# Reading an antibody interface, mutant by mutant

The starting design is an antibody Fv that sits across helices and a neighboring loop of a polyhydroxyalkanoic acid system protein from Pirellulaceae. All structures and binding effects here are computed predictions, not measurements.

Target: MPGFHVEVPHPLGQEAAIEKVQYVLEKMRGRFEGQVKDMQQTWEGNIMVFSFRTMGVDIKGTMDVLEELVIVKGSLPFAAMLFKGRIEKSIREELEKIVNRPPKSPPADPPQ

Starting design: VH: QVQLQQPGAELVKPGASVKLSCKASGYSINEAILHWVKQRPGHGLEWIGEIIPAFGLTNYNEKIQKKATLTADKSSSTAFMQLSSLTSEDSAVYYCARLQLSSGTIVWGAGTTVTVSS VL: DILLTQSPAILSVSPGERVSFSCRASQSVDKGFHWYQQRTNGSPRLLIKYSSELESGIPSRFSGSGSGTDFTLSINSVESEDIANYYCQQLYDLPVTFGSGTKLEIK

Predicted starting complex, target first:
Amino acid sequence: MPGFHVEVPHPLGQEAAIEKVQYVLEKMRGRFEGQVKDMQQTWEGNIMVFSFRTMGVDIKGTMDVLEELVIVKGSLPFAAMLFKGRIEKSIREELEKIVNRPPKSPPADPPQ
Amino acid sequence: QVQLQQPGAELVKPGASVKLSCKASGYSINEAILHWVKQRPGHGLEWIGEIIPAFGLTNYNEKIQKKATLTADKSSSTAFMQLSSLTSEDSAVYYCARLQLSSGTIVWGAGTTVTVSS
Amino acid sequence: DILLTQSPAILSVSPGERVSFSCRASQSVDKGFHWYQQRTNGSPRLLIKYSSELESGIPSRFSGSGSGTDFTLSINSVESEDIANYYCQQLYDLPVTFGSGTKLEIK
Repeated sequence: MPGFHVEVPHPLGQEAAIEKVQYVLEKMRGRFEGQVKDMQQTWEGNIMVFSFRTMGVDIKGTMDVLEELVIVKGSLPFAAMLFKGRIEKSIREELEKIVNRPPKSPPADPPQ
Repeated sequence: QVQLQQPGAELVKPGASVKLSCKASGYSINEAILHWVKQRPGHGLEWIGEIIPAFGLTNYNEKIQKKATLTADKSSSTAFMQLSSLTSEDSAVYYCARLQLSSGTIVWGAGTTVTVSS
Repeated sequence: DILLTQSPAILSVSPGERVSFSCRASQSVDKGFHWYQQRTNGSPRLLIKYSSELESGIPSRFSGSGSGTDFTLSINSVESEDIANYYCQQLYDLPVTFGSGTKLEIK
């Protein structure tokens, strides 16, 4: 079965990267409500397991957030194989924005 | 019956633009990929590009001089292809095709014959 | 771009004969591969999807096989209504590409 696999390096450290990813994913949830159904995400430490349904097909995978790397991988139904490259490019671009945003406007002081 | 409705013919002058429509009856285009294909007499089938209306995404054949702009109106279940700067080499039949992603089924329109003539 | 090479350009057979159409991809397309029939003045008609799955409404005399780079469409007993051009298509990678076609003629 075809799949996708994206790796993005980052300088944040694991804990900060997880927090940023969780924040961005929650803000993005509303943007895609009409296009994406049955979205589920579950965190087990640094690993998030996700699944959703779009365009009549099921997508599932994992995100591993490590000290210096984020790994996203998953399965594509065969019918979605034309989208593998675009899916990987989109994931990479969004992850780069999340974890490697240029420091023009640093995050707010420690609200933790 | 479910069909893709395309106008049968368009006569245009060189240098002009034309906007071709492809209306899906009986189904929403939100769960499909709409492809556009050119066929000149004596030539095979040439993929122009696709639009994915659910996400507003397009892909074009990079080997072809970009003459096409693909759009879609989800509320009317209609896809559009605008062809610009037409020359005689653009005279062809233009098909739209609906790929249902979940099944792999593709349904084709009857095609629009575009004739570019002075 | 993935080049699809169809052979032969023309098949000429008698009614009732078995025929096979060949299509080769320049690199693996796994099973991201469809077959079409196009009659004179008609639009393409999907026959076989994903290399071997018969489309609903297509007669069972049509079948497809192959994976990777070598693909075959077969008609086990040709009928006069099968006079048409036959095209292969890959949907594995962009741009989507088609073979140049094989014309089926009935003697």

Numbering runs sequentially along each chain, without an antibody scheme. Binder residues are labelled VH or VL; unlabelled residues belong to the target.

VH Glu31, Ile52, Phe55 and Leu101 gather around target Met55, while VH Ile33 and Leu101 meet target Phe83. VH Glu50 forms a salt bridge with target Arg86, and VL rests against target Phe78, Ala79, Leu82 and Arg86. Each mutant is compared with the parent sequence, meaning the best design so far.

## 1. VH Ala54→Leu and VL Tyr50→Ser

Q: What do these substitutions do to binding?

A: They strengthen predicted binding, and both enter the parent sequence. VH Leu54 settles against Gln35 and Met55, which alanine only grazes. VL Ser50 gives up tyrosine's contacts with Phe78 and Ala79, while VL Leu91 gains Phe83. Fuller coverage of Met55 may explain the gain, but neither substitution is tested alone.

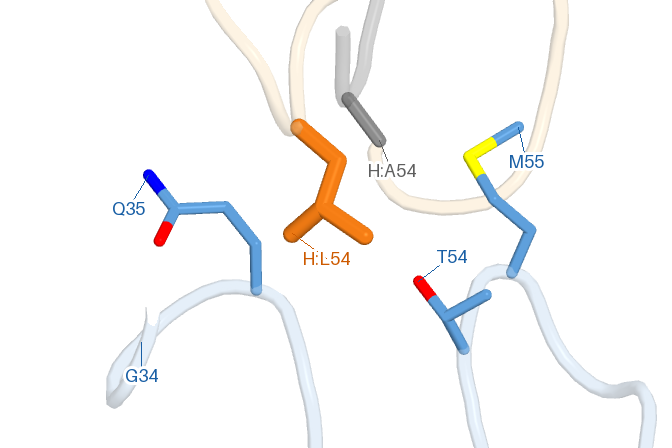
VH Ala54→Leu, with the old side chain gray, the new one orange, and target Gly34, Gln35, Thr54 and Met55 blue. In every panel, a dashed line is a polar contact in that particular model; some don't hold up in repeat predictions, and the text doesn't count them.

## 2. VH Phe55→Met and VH Ser102→Gln

Q: Does binding get worse or better with this pair?

A: Worse, the prediction says. VH Met55 keeps target Gln35 and Met55 but loses the ring's contact with Phe32. VH Gln102 replaces serine's glancing contacts with a hydrogen bond to the target Met55 backbone and a closer fit against Gly56, perhaps too little to offset the lost aromatic pairing.

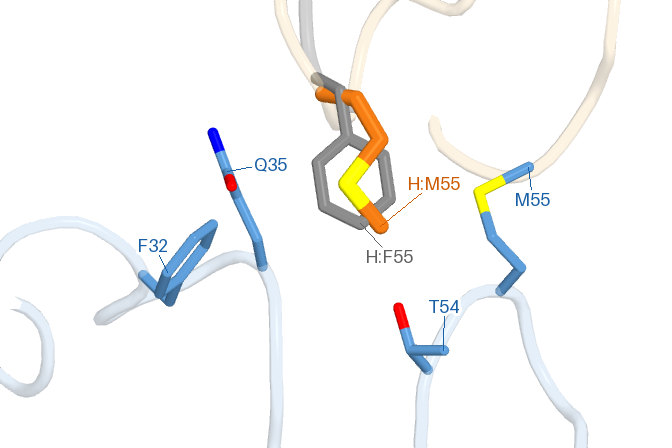
VH Phe55→Met beside target Phe32, Gln35 and Met55.

## 3. VH Leu54→Ile, VH Leu101→Asp, VL Phe33→Asn and VL Leu91→Thr

Q: Should I prioritize this mutant when choosing binders to make?

A: No; predicted binding falls sharply, and no reliable bound arrangement emerges. In the parent sequence, VH Leu101 lies against Met55, Val57 and Phe83. Burying a carboxylate there is probably costly, although the other substitutions may also contribute.

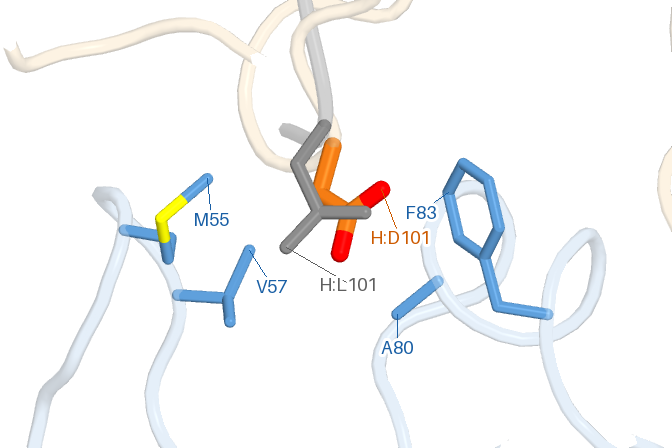
VH Leu101→Asp laid onto the parent's pose, beside target Met55, Val57 and Phe83.

## 4. VH Leu101→Phe and VL Gly32→Ala

Q: How does this mutant compare with the parent sequence?

A: It is predicted to bind comparably and is not adopted. VH Phe101 keeps leucine's partners and adds Ala80, while VL Ala32 presses more closely against Leu82. Elsewhere, VH Phe55 loses Phe32, VL Leu91 loses Phe83, and VL Tyr92 loses Lys84. The gains and losses may cancel.

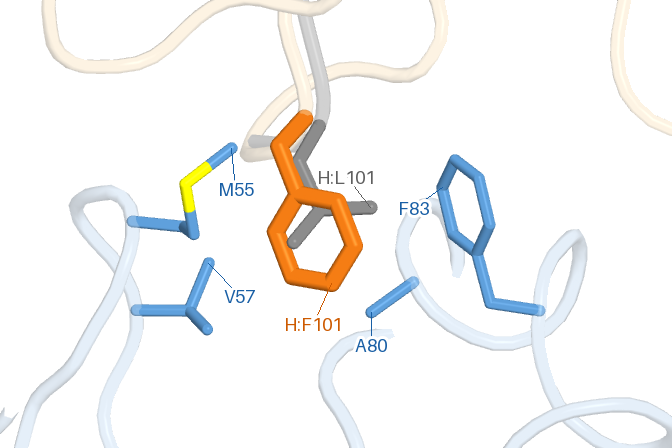
VH Leu101→Phe among target Met55, Val57, Ala80 and Phe83.

## 5. VH Leu101→Phe

Q: What does this substitution do on its own?

A: It strengthens computed binding and joins the parent sequence. The ring reaches Ala80 as well as Met55, Val57 and Phe83, apparently filling this hydrophobic patch better than leucine. VH Glu31 also gains a hydrogen bond to the Gly56 backbone. The comparison with mutant 4 suggests that VL Ala32 masks this benefit.

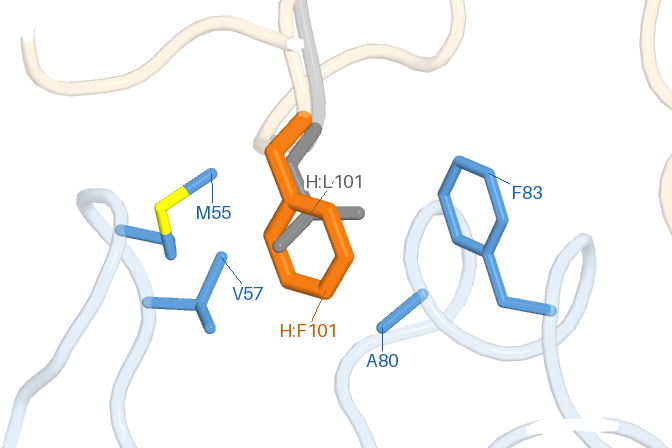
VH Leu101→Phe with target Met55, Val57, Ala80 and Phe83.

## 6. VH Ser102→Lys and VL Gly32→Ala

Q: Is binding better or worse with these substitutions?

A: Worse, according to the model. VH Lys102 leans on Val57 and VL Ala32 on Leu82, both more closely than their predecessors. Yet VL Leu91 again loses Phe83 and VL Tyr92 loses Lys84, hinting that alanine's methyl group nudges the target away from them. VH Glu31 loses its hydrogen bond too.

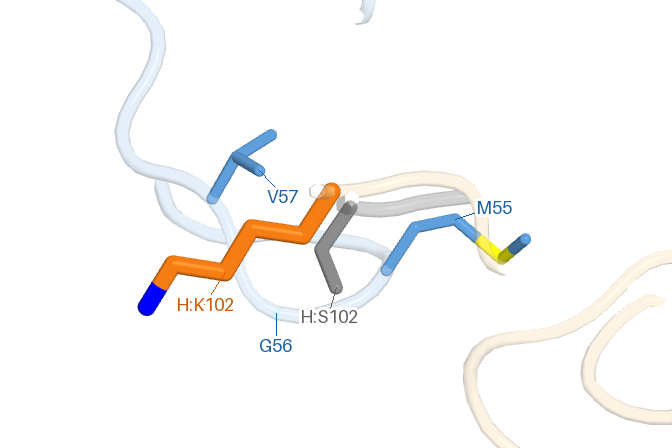
VH Ser102→Lys near target Met55, Gly56 and Val57.

## 7. VH Leu99→Trp

Q: Does this substitution deserve priority?

A: No; expected binding drops steeply. Tryptophan keeps leucine's contact with Phe83 and adds Leu82, but VL Leu91 loses Phe83, VH Glu31 loses its hydrogen bond, and VL Asp93 loses a salt bridge with Lys89. The indole is probably too bulky here, unsettling the fit across both chains.

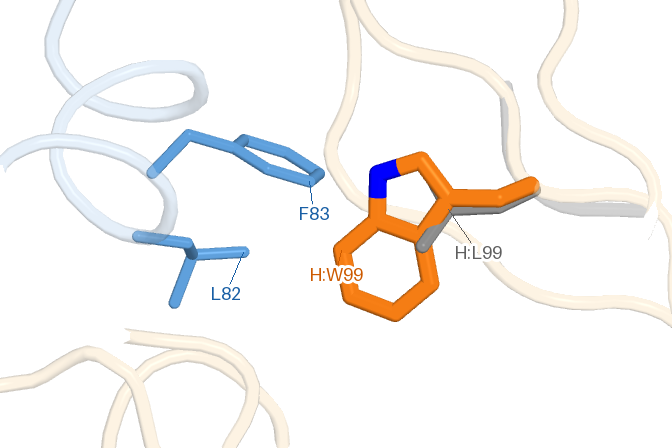
VH Leu99→Trp beside target Leu82 and Phe83.

## 8. VL Asp93→Tyr and VL Leu94→Trp

Q: After these substitutions, how does the binder compare with the parent sequence?

A: It is predicted to bind worse. VL Tyr93 trades the Lys89 salt bridge for contact with Gly85, and VL Trp94 stays against Arg86 as leucine does. The VL Leu91 backbone gains a hydrogen bond to Arg86. These contacts do not reveal which substitution is responsible.

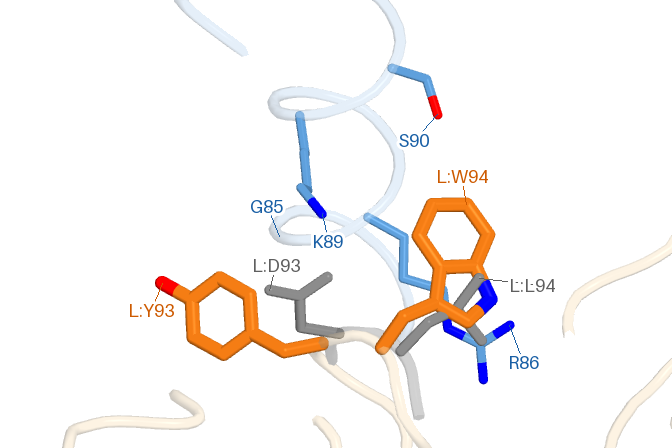
VL Asp93→Tyr and VL Leu94→Trp near target Gly85, Arg86 and Lys89.

## 9. VH Phe101→Arg and VL Tyr92→Asn

Q: What happens to binding with this pair?

A: Predicted binding weakens greatly, and the binder's placement becomes uncertain. Arginine brings charge to the hydrophobic patch that VH Phe101 fills. VL Tyr92 normally rests on Lys84 and Gly85, with backbone-to-backbone hydrogen bonds to Gly85 and Arg86. Removing both rings plausibly takes an anchor from each chain.

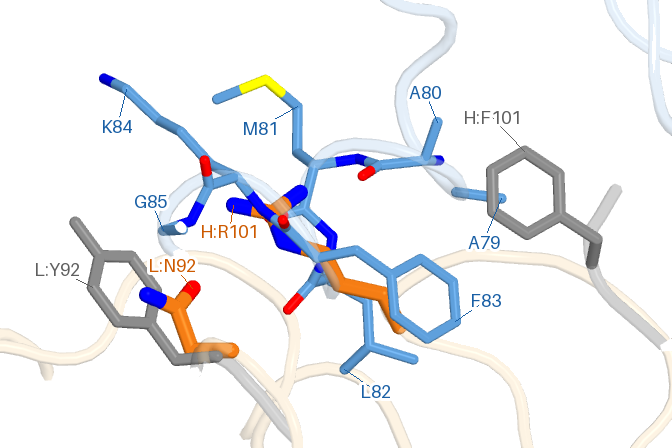
VH Phe101→Arg and VL Tyr92→Asn laid onto the parent's pose, along target Ala79 through Gly85.

## 10. VH Leu99→Gly and VH Ser102→Asn

Q: Does this mutant bind better or worse?

A: Far worse in the prediction, which finds no convincing docked position. Glycine removes the side chain that meets Phe83, probably leaving a cavity and loosening the loop. VH Ser102 only skims the target, though harm from asparagine cannot be excluded.

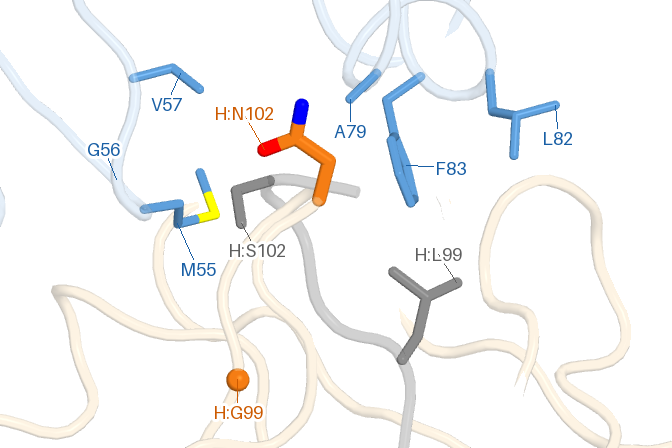
VH Leu99→Gly and VH Ser102→Asn with target Met55, Val57, Leu82 and Phe83.

## 11. VH Glu31→Gly and VL Leu91→Lys

Q: Should this mutant be high on my list?

A: No; computed binding falls a long way, without a dependable model of the complex. Glycine deletes the side chain that touches Met55 and bonds to the Gly56 backbone. Lysine replaces a leucine lying against Leu82 and Phe83, where a charge is probably unwelcome.

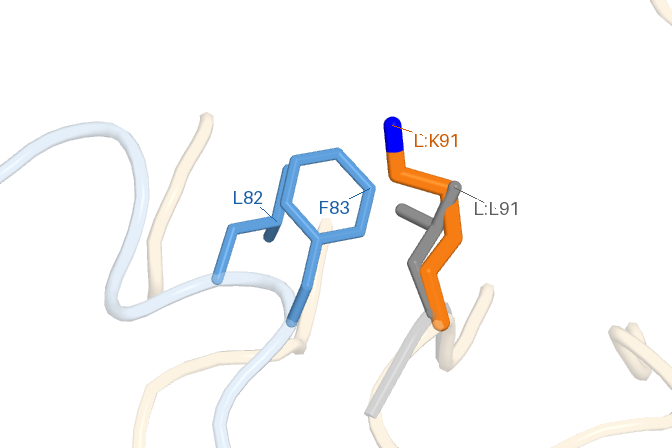
VL Leu91→Lys laid onto the parent's pose, beside target Leu82 and Phe83.

## 12. VL Gly32→Lys and VL Tyr92→Arg

Q: How does this pair fare against the parent sequence?

A: Predicted binding is much worse, and the bound geometry is unresolved. Lysine may crowd Leu82, which glycine just brushes. Arginine replaces the ring beside Lys84, so repulsion between positive charges is another possible cause.

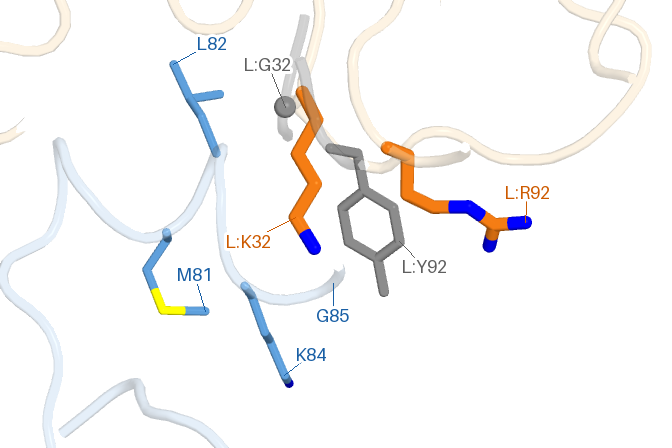
VL Gly32→Lys and VL Tyr92→Arg with target Met81, Leu82, Lys84 and Gly85.

## 13. VH Ser28→Asp, VH Ser103→Thr, VL Glu53→Thr and VL Asp93→Tyr

Q: What does this combination do to binding?

A: It strengthens modelled binding, and all four substitutions carry forward. VL Tyr93 again swaps the Lys89 salt bridge for contact with Gly85. VH position 28 still makes no steady contact, VH position 103 still grazes Ala79, and VL Thr53 drops a faint contact with Phe78. VH Glu31 now rests on Gly56 without its hydrogen bond.

The contacts do not clearly explain the gain. They do suggest that the Lys89 bridge is dispensable, casting some suspicion on VL Trp94 in mutant 8.

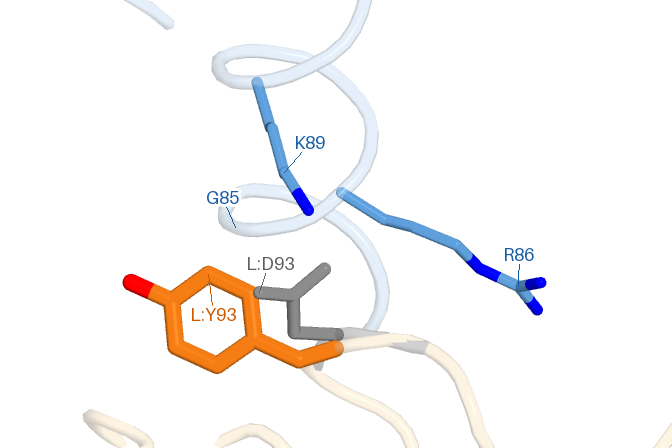
VL Asp93→Tyr beside target Gly85, Arg86 and Lys89.

## 14. VL Gly32→Ala and VL Tyr92→Phe

Q: Will binding get worse or better here?

A: It is expected to get far worse. VL Ala32 again closes on Leu82. VL Phe92 keeps Gly85 but loses Lys84 and the backbone hydrogen bond with Arg86, while VL Tyr93 slips off Gly85. The missing hydroxyl may matter, but Lys84 is also lost in the other mutants carrying VL Ala32.

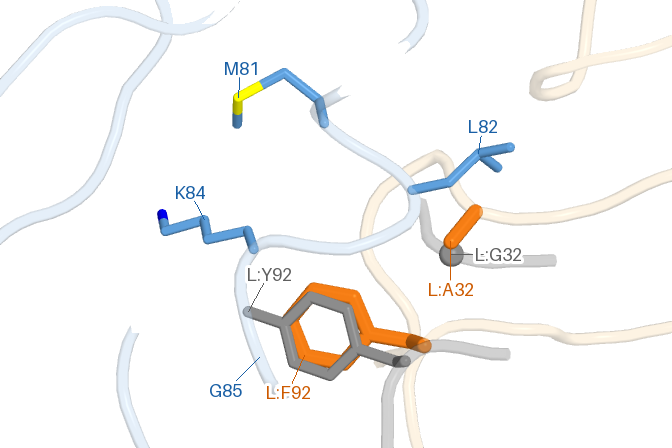
VL Gly32→Ala and VL Tyr92→Phe near target Leu82, Lys84 and Gly85.

## 15. VH Glu31→Val, VH Leu54→Trp, VH Leu99→Met and VH Phe101→Val

Q: Is this combination one to prioritize?

A: No; predicted binding declines heavily. VH Val101 retains only Met55, giving up Val57, Ala80 and Phe83, and VH Val31 loses Gly56. VH Met99 still meets Phe83, while VH Trp54 adds a hydrogen bond to the Gln35 backbone. The underfilled hydrophobic patch is a likely cause, though not an isolated one.

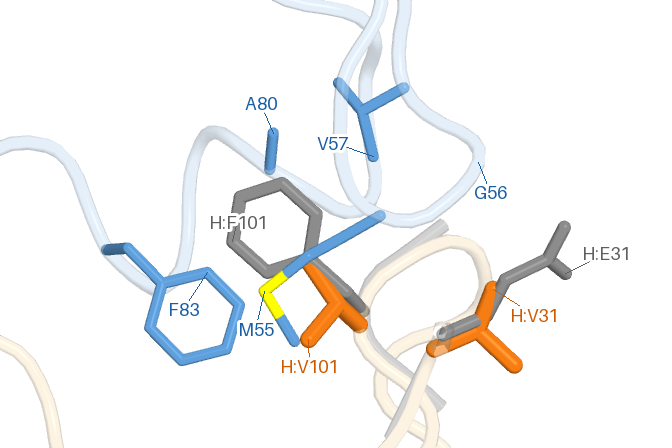
VH Phe101→Val and VH Glu31→Val with target Met55, Gly56, Val57, Ala80 and Phe83.

## 16. VH Ile52→Arg and VH Phe55→Tyr

Q: Where does this mutant stand relative to the parent sequence?

A: Its computed binding is much weaker. VH Arg52 still touches Met55 but brings a charge toward that nonpolar side chain. VH Tyr55 leaves Phe32 and Met55, lying against Gly34 and Gln35 and bonding to the latter's backbone. VH Ile33 also loses Phe83 and VH Leu54 loses Gln35, suggesting wider disruption.

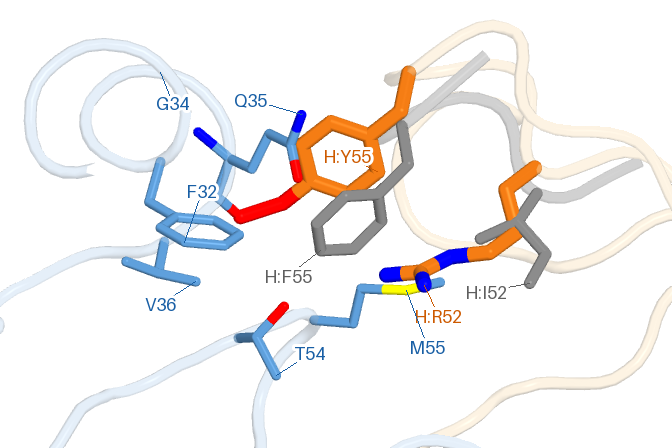
VH Ile52→Arg and VH Phe55→Tyr near target Phe32, Gly34, Gln35 and Met55.

## 17. VH Leu54→Glu and VL Tyr93→Thr

Q: What effect do these substitutions have?

A: They greatly weaken predicted binding. VH Glu54 keeps Met55 but loses Gln35, and VL Thr93 leaves Gly85 for a slight touch on Arg86. A new salt bridge between VL Asp30 and target Lys84 does not rescue the mutant. Charge beside Met55 and the missing ring may both hurt.

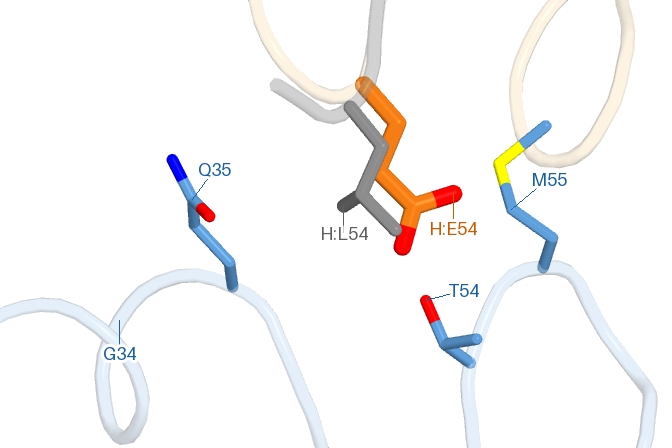
VH Leu54→Glu beside target Gly34, Gln35, Thr54 and Met55.

## What this target wants from a binder

The best design is mutant 13, predicted to bind far better than the start. It carries VH Ser28→Asp, Ala54→Leu, Leu101→Phe and Ser103→Thr, together with VL Tyr50→Ser, Glu53→Thr and Asp93→Tyr.

Final design: VH: QVQLQQPGAELVKPGASVKLSCKASGYDINEAILHWVKQRPGHGLEWIGEIIPLFGLTNYNEKIQKKATLTADKSSSTAFMQLSSLTSEDSAVYYCARLQFSTGTIVWGAGTTVTVSS VL: DILLTQSPAILSVSPGERVSFSCRASQSVDKGFHWYQQRTNGSPRLLIKSSSTLESGIPSRFSGSGSGTDFTLSINSVESEDIANYYCQQLYYLPVTFGSGTKLEIK

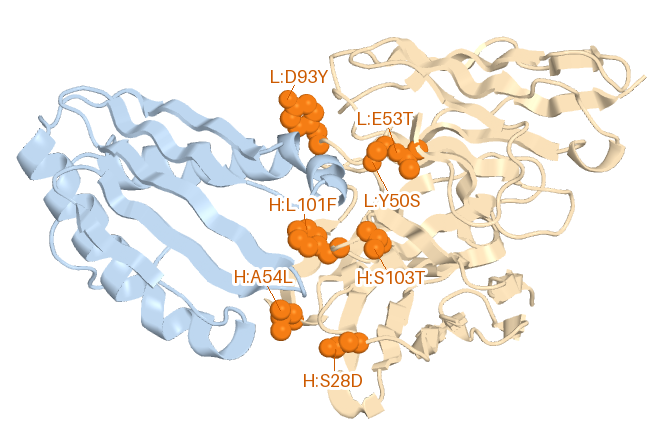
The final complex, with the target pale blue, the binder pale orange, and side chains that differ from the start as orange spheres.

The predictions favor a closely fitted hydrophobic surface around target Met55 and Phe83. Phenylalanine at VH 101 spans both and is the only improvement demonstrated alone. VH Ile52, Leu54 and Phe55 surround target Met55; VH Ile33 and Leu99 cover target Phe83; and VL Leu91 meets target Leu82. Size depends on position: VH 101 welcomes a ring, whereas VH 99 strongly prefers leucine to tryptophan.

Along target Lys84 to Arg86, the favored design has tyrosines at VL 92 and 93, leucine at VL 94, and the VH Glu50 salt bridge. It keeps VL Gly32 and VH Ser102 small.

The predictions argue against placing charge on the hydrophobic patch or shrinking the side chains that cover it, although that evidence comes from combined substitutions. They also discourage trading nonpolar fit for an extra hydrogen bond or salt bridge, since several mutants gain one and still fare worse.